# Editing a nanobody against a Rieske domain protein

The target is a Rieske domain-containing protein from an unclassified member of Candidatus Melainabacteria, possibly one domain of a longer chain. The binder is a 119-residue nanobody, numbered sequentially rather than by an antibody scheme.

Target sequence: MISSSIKVCKINELPDGQSKCLRVNDKEVAVFNVKGKYYAIDNTCIHAGAPLNDGHIDEEKCQVICSWHGWGYDLATGKCVTHPRQDVFAGSYPVKILGDEIFIEIK

Starting nanobody: QVKLQESGGGLVQPGGSLRLSCASSVPISSLRNMGWYRQAPGKQRELVAGILSDGGTAYADSVKGRFTISRDDAKNTVFLQMNSLTTEDTAVYYCNARLYVDDILRSYWGQGTQVTVSS

Modelled complex:
Amino acid sequence: MISSSIKVCKINELPDGQSKCLRVNDKEVAVFNVKGKYYAIDNTCIHAGAPLNDGHIDEEKCQVICSWHGWGYDLATGKCVTHPRQDVFAGSYPVKILGDEIFIEIK
Amino acid sequence: QVKLQESGGGLVQPGGSLRLSCASSVPISSLRNMGWYRQAPGKQRELVAGILSDGGTAYADSVKGRFTISRDDAKNTVFLQMNSLTTEDTAVYYCNARLYVDDILRSYWGQGTQVTVSS
């Protein structure tokens, strides 16, 4: 399976505690900066389709909480931590820094 | 460049109703989603109601059953019908819209309209 590296933005365009959302093919991907580390998960909340990049970032737990219905997602894995089932995940994508630019890898 | 213009705020007694409007400078059918947010003095801005491009809606628990979000695509306008208002609903209400520009999701906010619920 071939991965594509997609440029998100420059590092100075995504400060700590912020996120950006981009469309790649038919995917919406939200990219988060948490204390200088970057995470990428699907932007579409599984519950109702709300944009996760508008959610509350809990930097201590490394999670985002959807602003519409409060579903929480682990940013490193995409796991929905508020769902009673333990096998509910948003897509999760590797993030790479090349120079001063942020990239995500999508297969 | 999406411009959002709210209207319909004002002073109302408890138990009363107001209808907010948010006119968009672009077709609302082209937006990823729209929503109403509010901010009371000393509090953080919070979602009140959201509406997706496909018509799906969501409401904060504090307004569920009292508020209704709707849209009129022909008028490029989103509405918030607010019934059974209480003093806890006093806030500045902001319209929000999200649109992809060059595959990047952008967020746009109106200037806000004051809603005051007081005897």

The site on the target spans strands (Cys21 to Arg23, Glu28), helical residues (Asn53, Asp54) and loops (Asn43, Thr44, Ala48 to Pro51, Ser67 to His69). All structures and binding effects here are computed, and none is measured. Every edit is to the nanobody, and each mutant is compared with the working design, the best so far.

## Mutant 1

Grafting Arg32 to Tyr (CDR1) and Arg98 to Phe (CDR3) onto the starting design greatly loosens its predicted grip. The arginines form salt bridges with the target's Glu28 and Asp54, respectively, which neutral rings cannot do. The mutant has no reliable pose, so lost charge pairing is only a likely cause. The starting design stays.

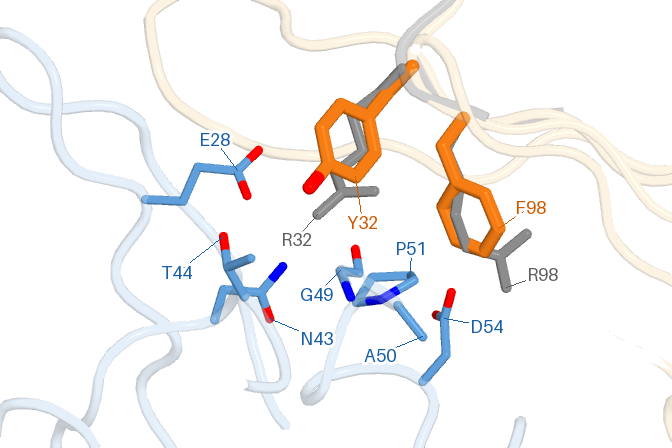
Arg32 to Tyr and Arg98 to Phe laid onto the earlier pose near the target's Glu28 and Asp54, with old side chains gray, new ones orange and target residues blue. Dashes in these pictures mark polar contacts in a single prediction; the text counts only contacts that most of the models share.

## Mutant 2

With Asn33 to Met (CDR1) and Leu52 to Gln (CDR2), predicted binding deteriorates. Met33 still meets the target's Pro51, but Gln52 trades leucine's packing against the target's Gly49 and Trp68 for a hydrogen bond to the Ala48 backbone. The binder's Arg32 also loses hold of Gly49 and Pro51, and a new backbone hydrogen bond from its Tyr59 to the target's His69 apparently cannot compensate. Both edits are dropped.

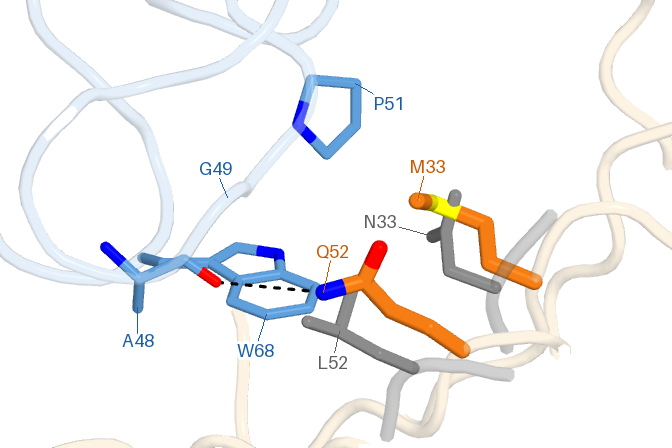
Asn33 to Met and Leu52 to Gln beside the target's Ala48, Gly49, Pro51 and Trp68.

## Mutant 3

For predicted binding, Gly50 to Asp (CDR2) with Asp103 to Tyr (CDR3) is very harmful. Gly50 grazes the target's Trp68, while Asp103 lies against the target's Arg23, backbone bonded to backbone. A charge beside the tryptophan or its removal beside the arginine could be costly, but no trustworthy pose emerges. Neither edit is kept.

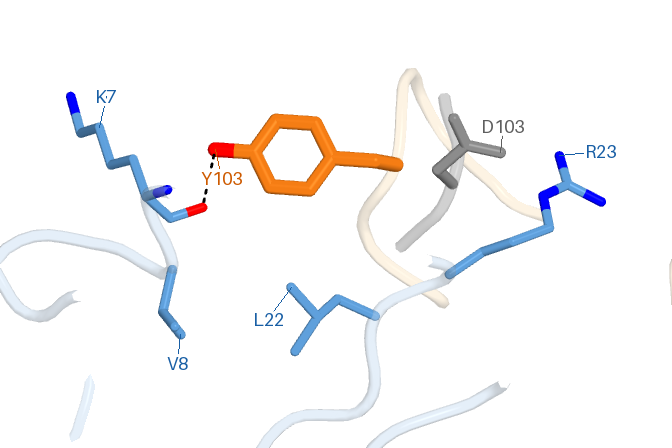
Asp103 to Tyr near the target's Leu22 and Arg23.

## Mutant 4

Consider Tyr100 to Phe in CDR3, which improves predicted binding. The ring still rests on the target's Cys21, Leu22, Arg23 and Glu28, losing only its hydrogen bond to Glu28. Perhaps that bond does not repay the cost of stripping water from the hydroxyl. This mutant becomes the working design.

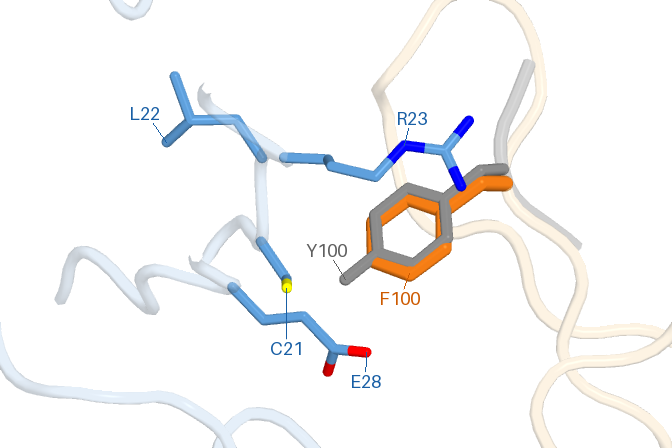
Tyr100 to Phe against the target's Cys21, Leu22, Arg23 and Glu28.

## Mutant 5

Adding Gly50 to Val loosens the modelled grip. Valine presses against the target's Trp68, but the binder's Asn33 loses contact with Pro51 and Trp68, and its Leu52 with Gly49. A side chain here seems to disturb the surrounding fit, and Gly50 stays.

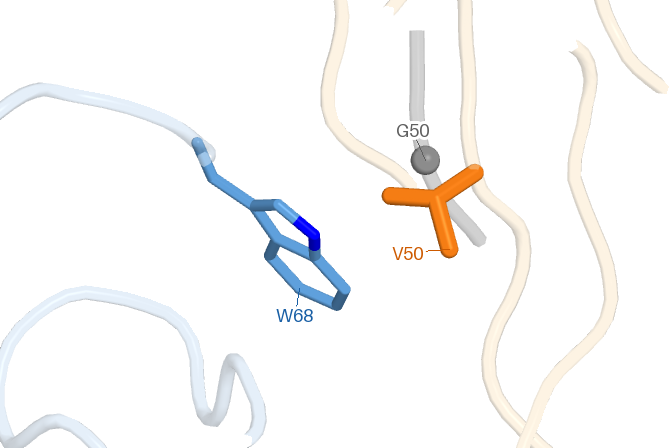
Gly50 to Val beside the target's Trp68.

## Mutant 6

With Ile51 to Leu (CDR2) and Phe100 to Glu, predicted binding deteriorates sharply. Ile51 only brushes the target's Trp68, whereas Glu100 removes the ring covering the target's strands and could repel its Glu28. That is a plausible cause, but the edits come together and the pose is uncertain. Both are discarded.

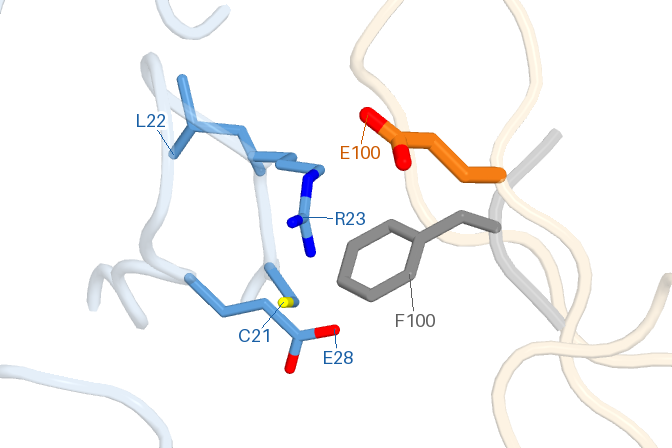
Phe100 to Glu near the target's Cys21, Leu22, Arg23 and Glu28.

## Mutant 7

For predicted binding, Ala58 to Gly (CDR2) with Arg98 to Lys is beneficial. Lysine preserves the salt bridge to the target's Asp54 and adds contact with Pro51. Gly58 gives up alanine's packing against the target's Trp68, merely skimming it and His69. Lysine may fit better, though neither edit is tested alone. Both enter the working design.

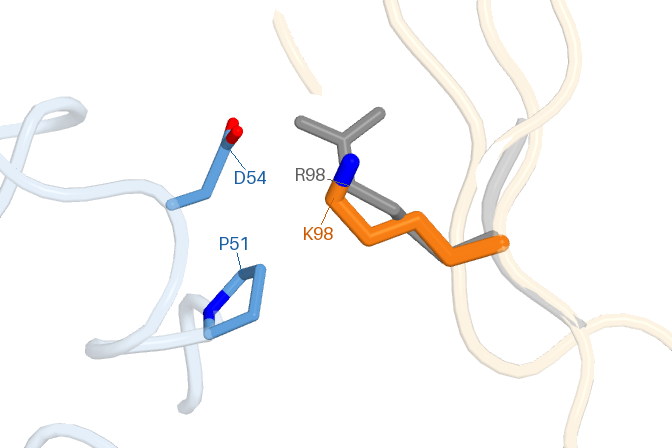
Arg98 to Lys beside the target's Pro51 and Asp54.

## Mutant 8

Consider Lys98 to Tyr with Phe100 to Trp, which worsens predicted binding. Tyr98 replaces the salt bridge to the target's Asp54 with a hydrogen bond and loses Pro51. Trp100 covers the same target residues as phenylalanine, and the binder's Ile104 gains contact with the target's Leu22. Lost charge or added bulk could be responsible, and neither edit is retained.

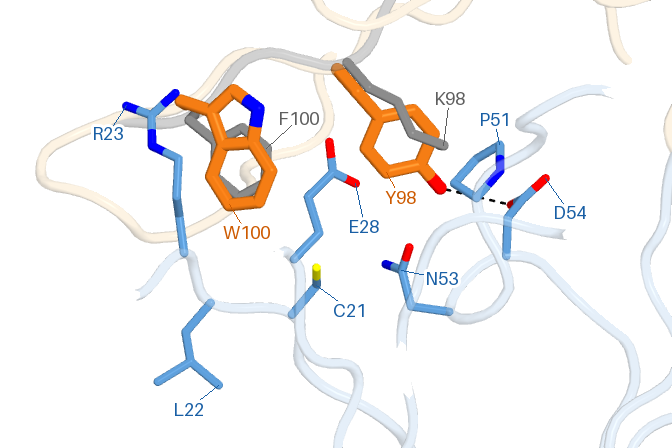
Lys98 to Tyr and Phe100 to Trp with the target's Asp54, Pro51 and Cys21 to Arg23.

## Mutant 9

Grafting Arg32 to Ile and Phe100 to Tyr onto the working design greatly loosens its predicted grip. Isoleucine cannot supply arginine's salt bridge to the target's Glu28 or its hydrogen bonds to Thr44 and the Gly49 backbone. No dependable pose results. Since the starting design docks with Tyr100, suspicion falls mainly on Ile32. Both edits are dropped.

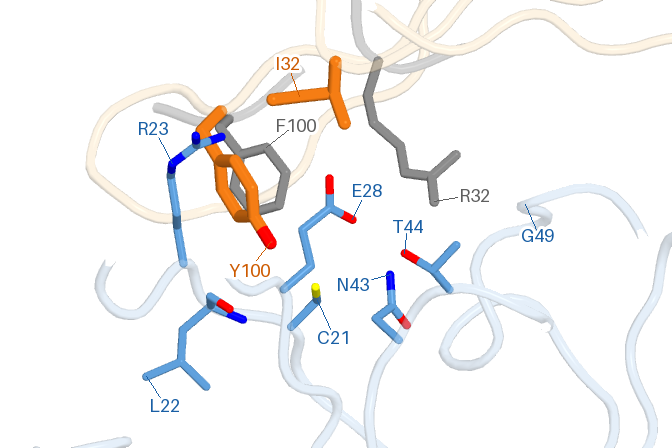
Arg32 to Ile and Phe100 to Tyr near the target's Arg23, Glu28, Thr44 and Gly49.

## Mutant 10

With Gly56 to Lys and Gly58 to Met, both in CDR2, predicted binding improves. Methionine settles against the target's Trp68, while lysine only grazes Ala48 and Trp68. The binder's Tyr37 loses a hydrogen bond to the target's Asp54, and its Leu47 leaves Trp68. Methionine's nonpolar contact may outweigh those losses, though Lys56 could contribute. Both edits carry forward.

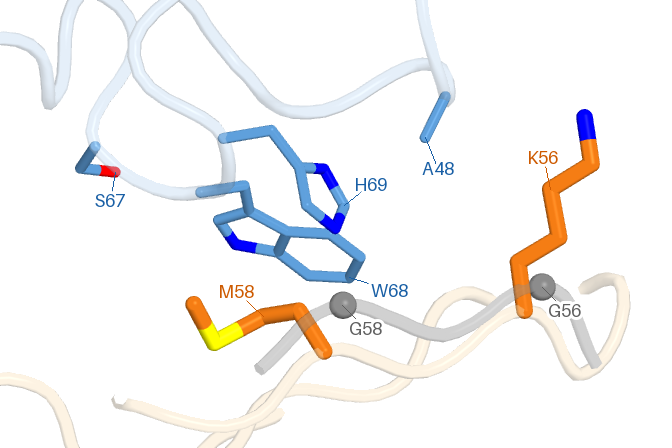
Gly56 to Lys and Gly58 to Met near the target's Ala48, Trp68 and His69.

## Mutant 11

For predicted binding, Phe100 to Tyr with Asp103 to Glu is harmful. Tyr100 regains its hydrogen bond to the target's Glu28. Glu103 keeps the backbone hydrogen bond, packing and salt bridge that aspartate now makes with the target's Arg23. The contacts reveal no loss, though the result agrees with mutant 4 in disfavoring the hydroxyl. The working design stands.

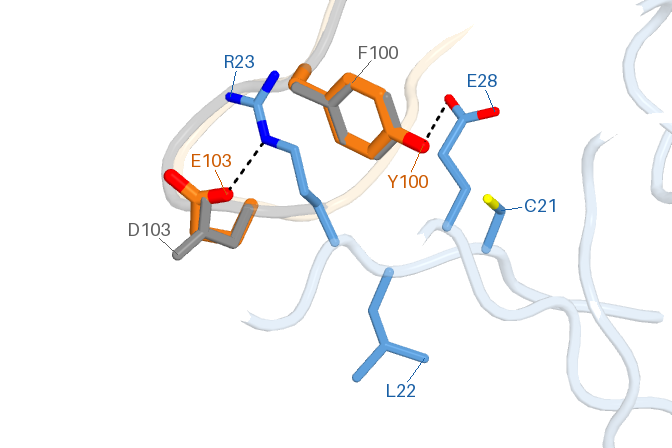
Phe100 to Tyr and Asp103 to Glu beside the target's Arg23 and Glu28.

## Mutant 12

Consider Arg32 to Asp with Asn33 to Ser, which greatly worsens predicted binding. Aspartate puts a negative charge where arginine pairs with the target's Glu28, and serine shortens the side chain touching Pro51. Repulsion is a reasonable guess, although the complex cannot be modelled with confidence. Neither edit survives.

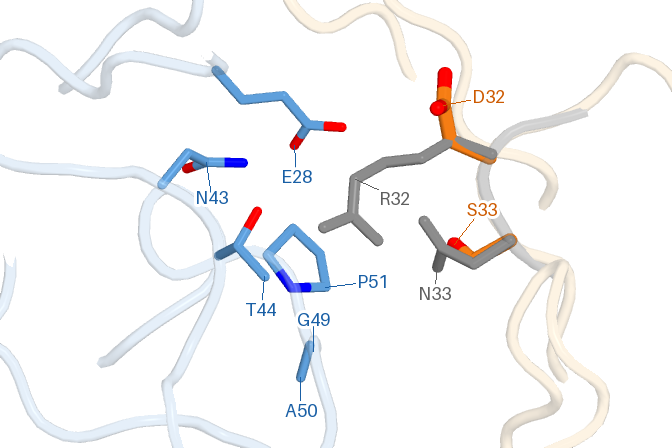
Arg32 to Asp and Asn33 to Ser laid onto the earlier pose near the target's Glu28, Gly49 and Pro51.

## Mutant 13

Adding Gly50 to Val and Asp103 to Tyr greatly loosens the modelled grip. Tyr103 keeps the backbone bond to the target's Arg23 but forfeits the salt bridge, leaning on Leu22 instead. Val50 meets the target's Trp68, and the binder's Leu52 again loses Gly49, while its Leu47 and Met58 gain contacts. Valine alone costs less in mutant 5, on an earlier design, so the lost salt bridge probably adds to the damage. Both edits are dropped.

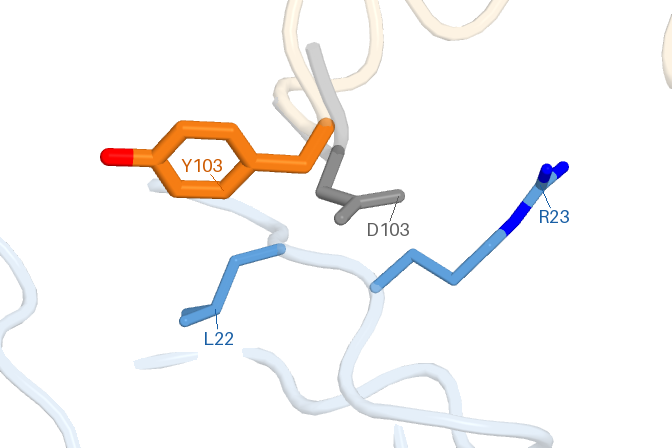
Asp103 to Tyr beside the target's Leu22 and Arg23.

## Mutant 14

With Arg32 to Tyr and Ile104 to Val (CDR3), predicted binding deteriorates sharply. Tyr32 touches the target's Pro51 and hydrogen-bonds to Glu28, but the salt bridge and the bond to the Gly49 backbone disappear. The binder's Leu52 also loses Gly49, while Val104 gains packing against the target's Leu22. Losing arginine is the likelier cause, though it is not isolated. The working design is unchanged.

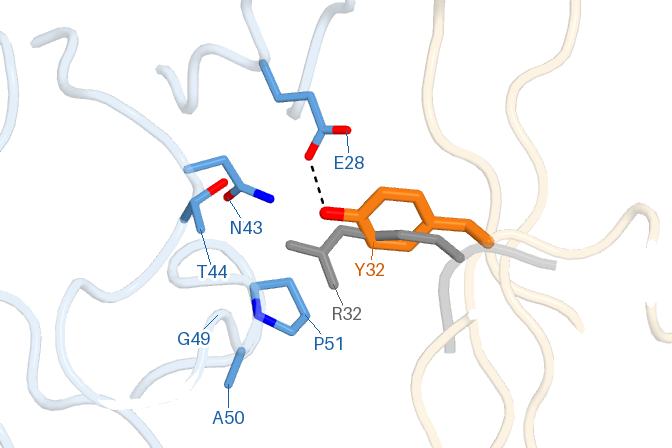
Arg32 to Tyr near the target's Glu28, Gly49 and Pro51.

## Mutant 15

For predicted binding, Gly50 to Ser is very harmful. Serine contacts the target's Trp68 with no other evident change, so the contacts do not explain the size of the drop. Since valine also fares poorly, this position may need glycine's small size or backbone freedom. Gly50 stays.

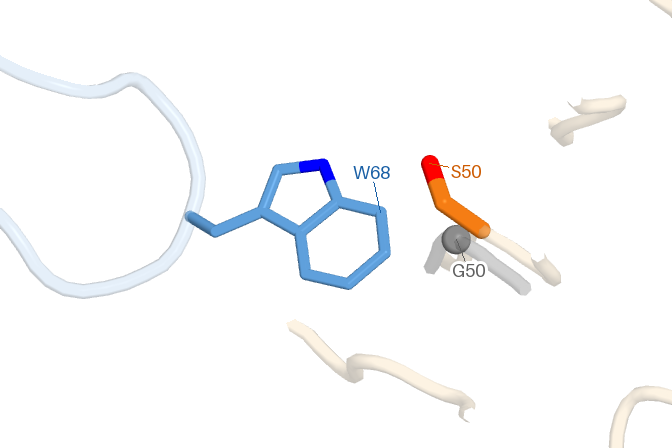
Gly50 to Ser beside the target's Trp68.

## Mutant 16

Consider Asp103 to Glu, which leaves predicted binding about the same. The longer acid preserves the salt bridge, packing and backbone bond with the target's Arg23. Either length seems acceptable, which points to Tyr100 as the liability in mutant 11. The working design keeps Asp103.

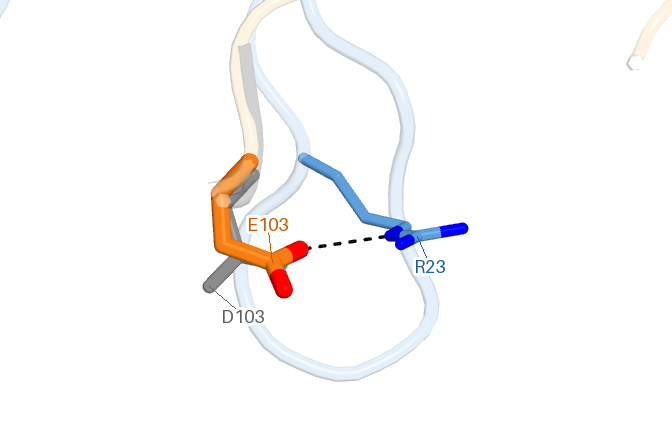
Asp103 to Glu beside the target's Arg23.

## Mutant 17

Grafting Thr57 to Ser and Met58 to Phe, both in CDR2, onto the working design improves its predicted grip. Phe58 lies against the target's His69 as well as Trp68, while position 57 stays at the fringe of Trp68. An aromatic ring plausibly suits these aromatic neighbors, though serine's share is unknown. Both edits are adopted.

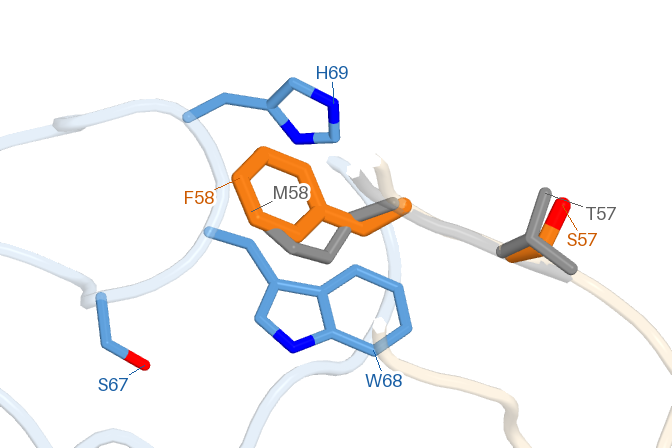
Thr57 to Ser and Met58 to Phe near the target's Ser67, Trp68 and His69.

## Mutant 18

With Phe58 to His and Leu105 to Ala (CDR3), predicted binding deteriorates sharply. His58 keeps the ring contacts and adds hydrogen bonds to the target's His69 and Trp68 backbone. Ala105 retains its contact and backbone bond with the target's Cys21. The contacts do not account for the drop, though both edits reduce hydrophobic surface. Neither is kept.

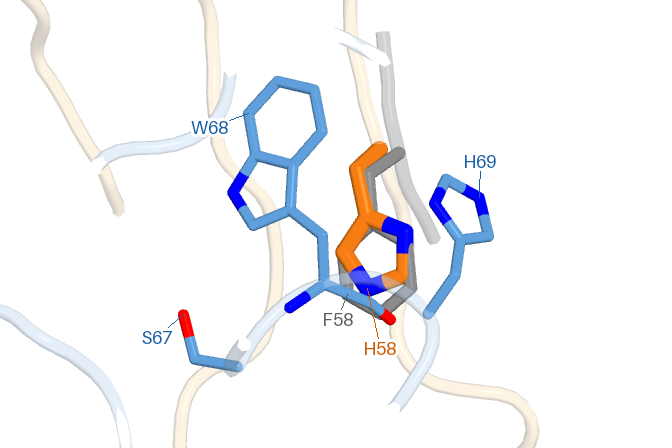
Phe58 to His beside the target's Ser67, Trp68 and His69.

## Mutant 19

For predicted binding, Lys56 to Gly with Phe58 to Gly is harmful. Gly58 only skims the target's Trp68 and His69, and Gly56 loses a light touch on Ala48. The binder's Tyr37, Leu47 and Lys98 regain contacts with the target's Asp54, Trp68 and Pro51, respectively, but these seem not to replace the ring. Both edits are discarded.

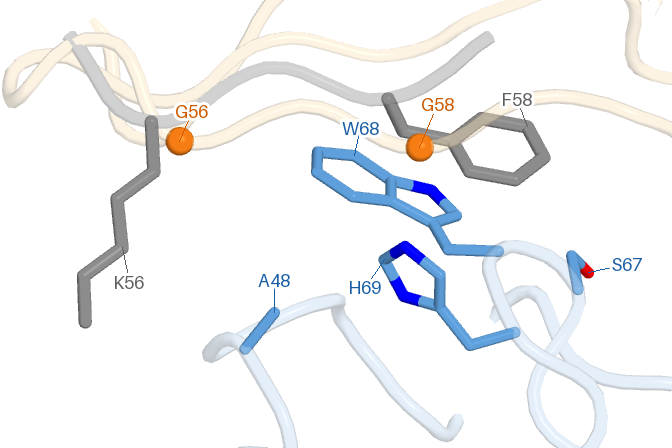
Lys56 to Gly and Phe58 to Gly near the target's Ala48, Trp68 and His69.

## What the target wants

The best design is mutant 17, which carries Gly56 to Lys, Thr57 to Ser, Ala58 to Phe, Arg98 to Lys and Tyr100 to Phe. It is predicted to bind far better than the start, with a confidently modelled interface.

Final nanobody: QVKLQESGGGLVQPGGSLRLSCASSVPISSLRNMGWYRQAPGKQRELVAGILSDGKSFYADSVKGRFTISRDDAKNTVFLQMNSLTTEDTAVYYCNAKLFVDDILRSYWGQGTQVTVSS

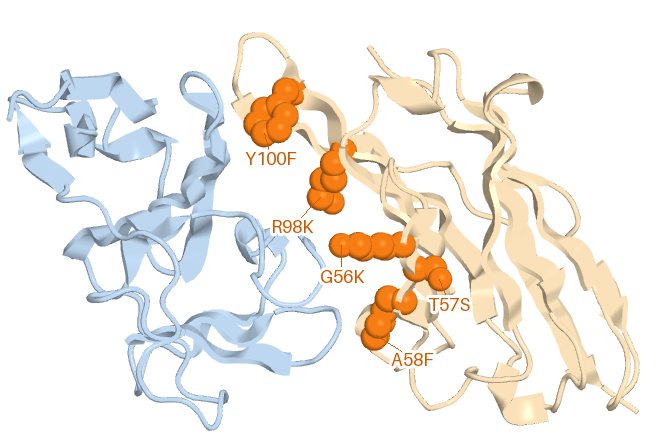
The final complex, with the target pale blue, the binder pale orange and side chains that differ from the start as orange spheres.

The predictions favor complementary charges: the binder's Arg32 against the target's Glu28, Lys98 against Asp54, and Asp or Glu at 103 against Arg23. Every mutant removing one of these charges fares worse, although each also carries a second edit.

They also favor nonpolar packing, with the binder's Phe100 over the target's strands, Phe58 against Trp68 and His69, and Leu52 against Gly49 and Trp68. The binder's Asn33 meets the target's Pro51, and its residues 103 and 105 form backbone bonds with Arg23 and Cys21. The separate value of Lys56 and Ser57 remains unknown.

The predictions disfavor the side chains tried at binder position 50 and a hydroxyl on the ring at 100. More tentatively, they advise against shrinking Leu105 or trading nonpolar contact at 52 or 58 for extra hydrogen bonds.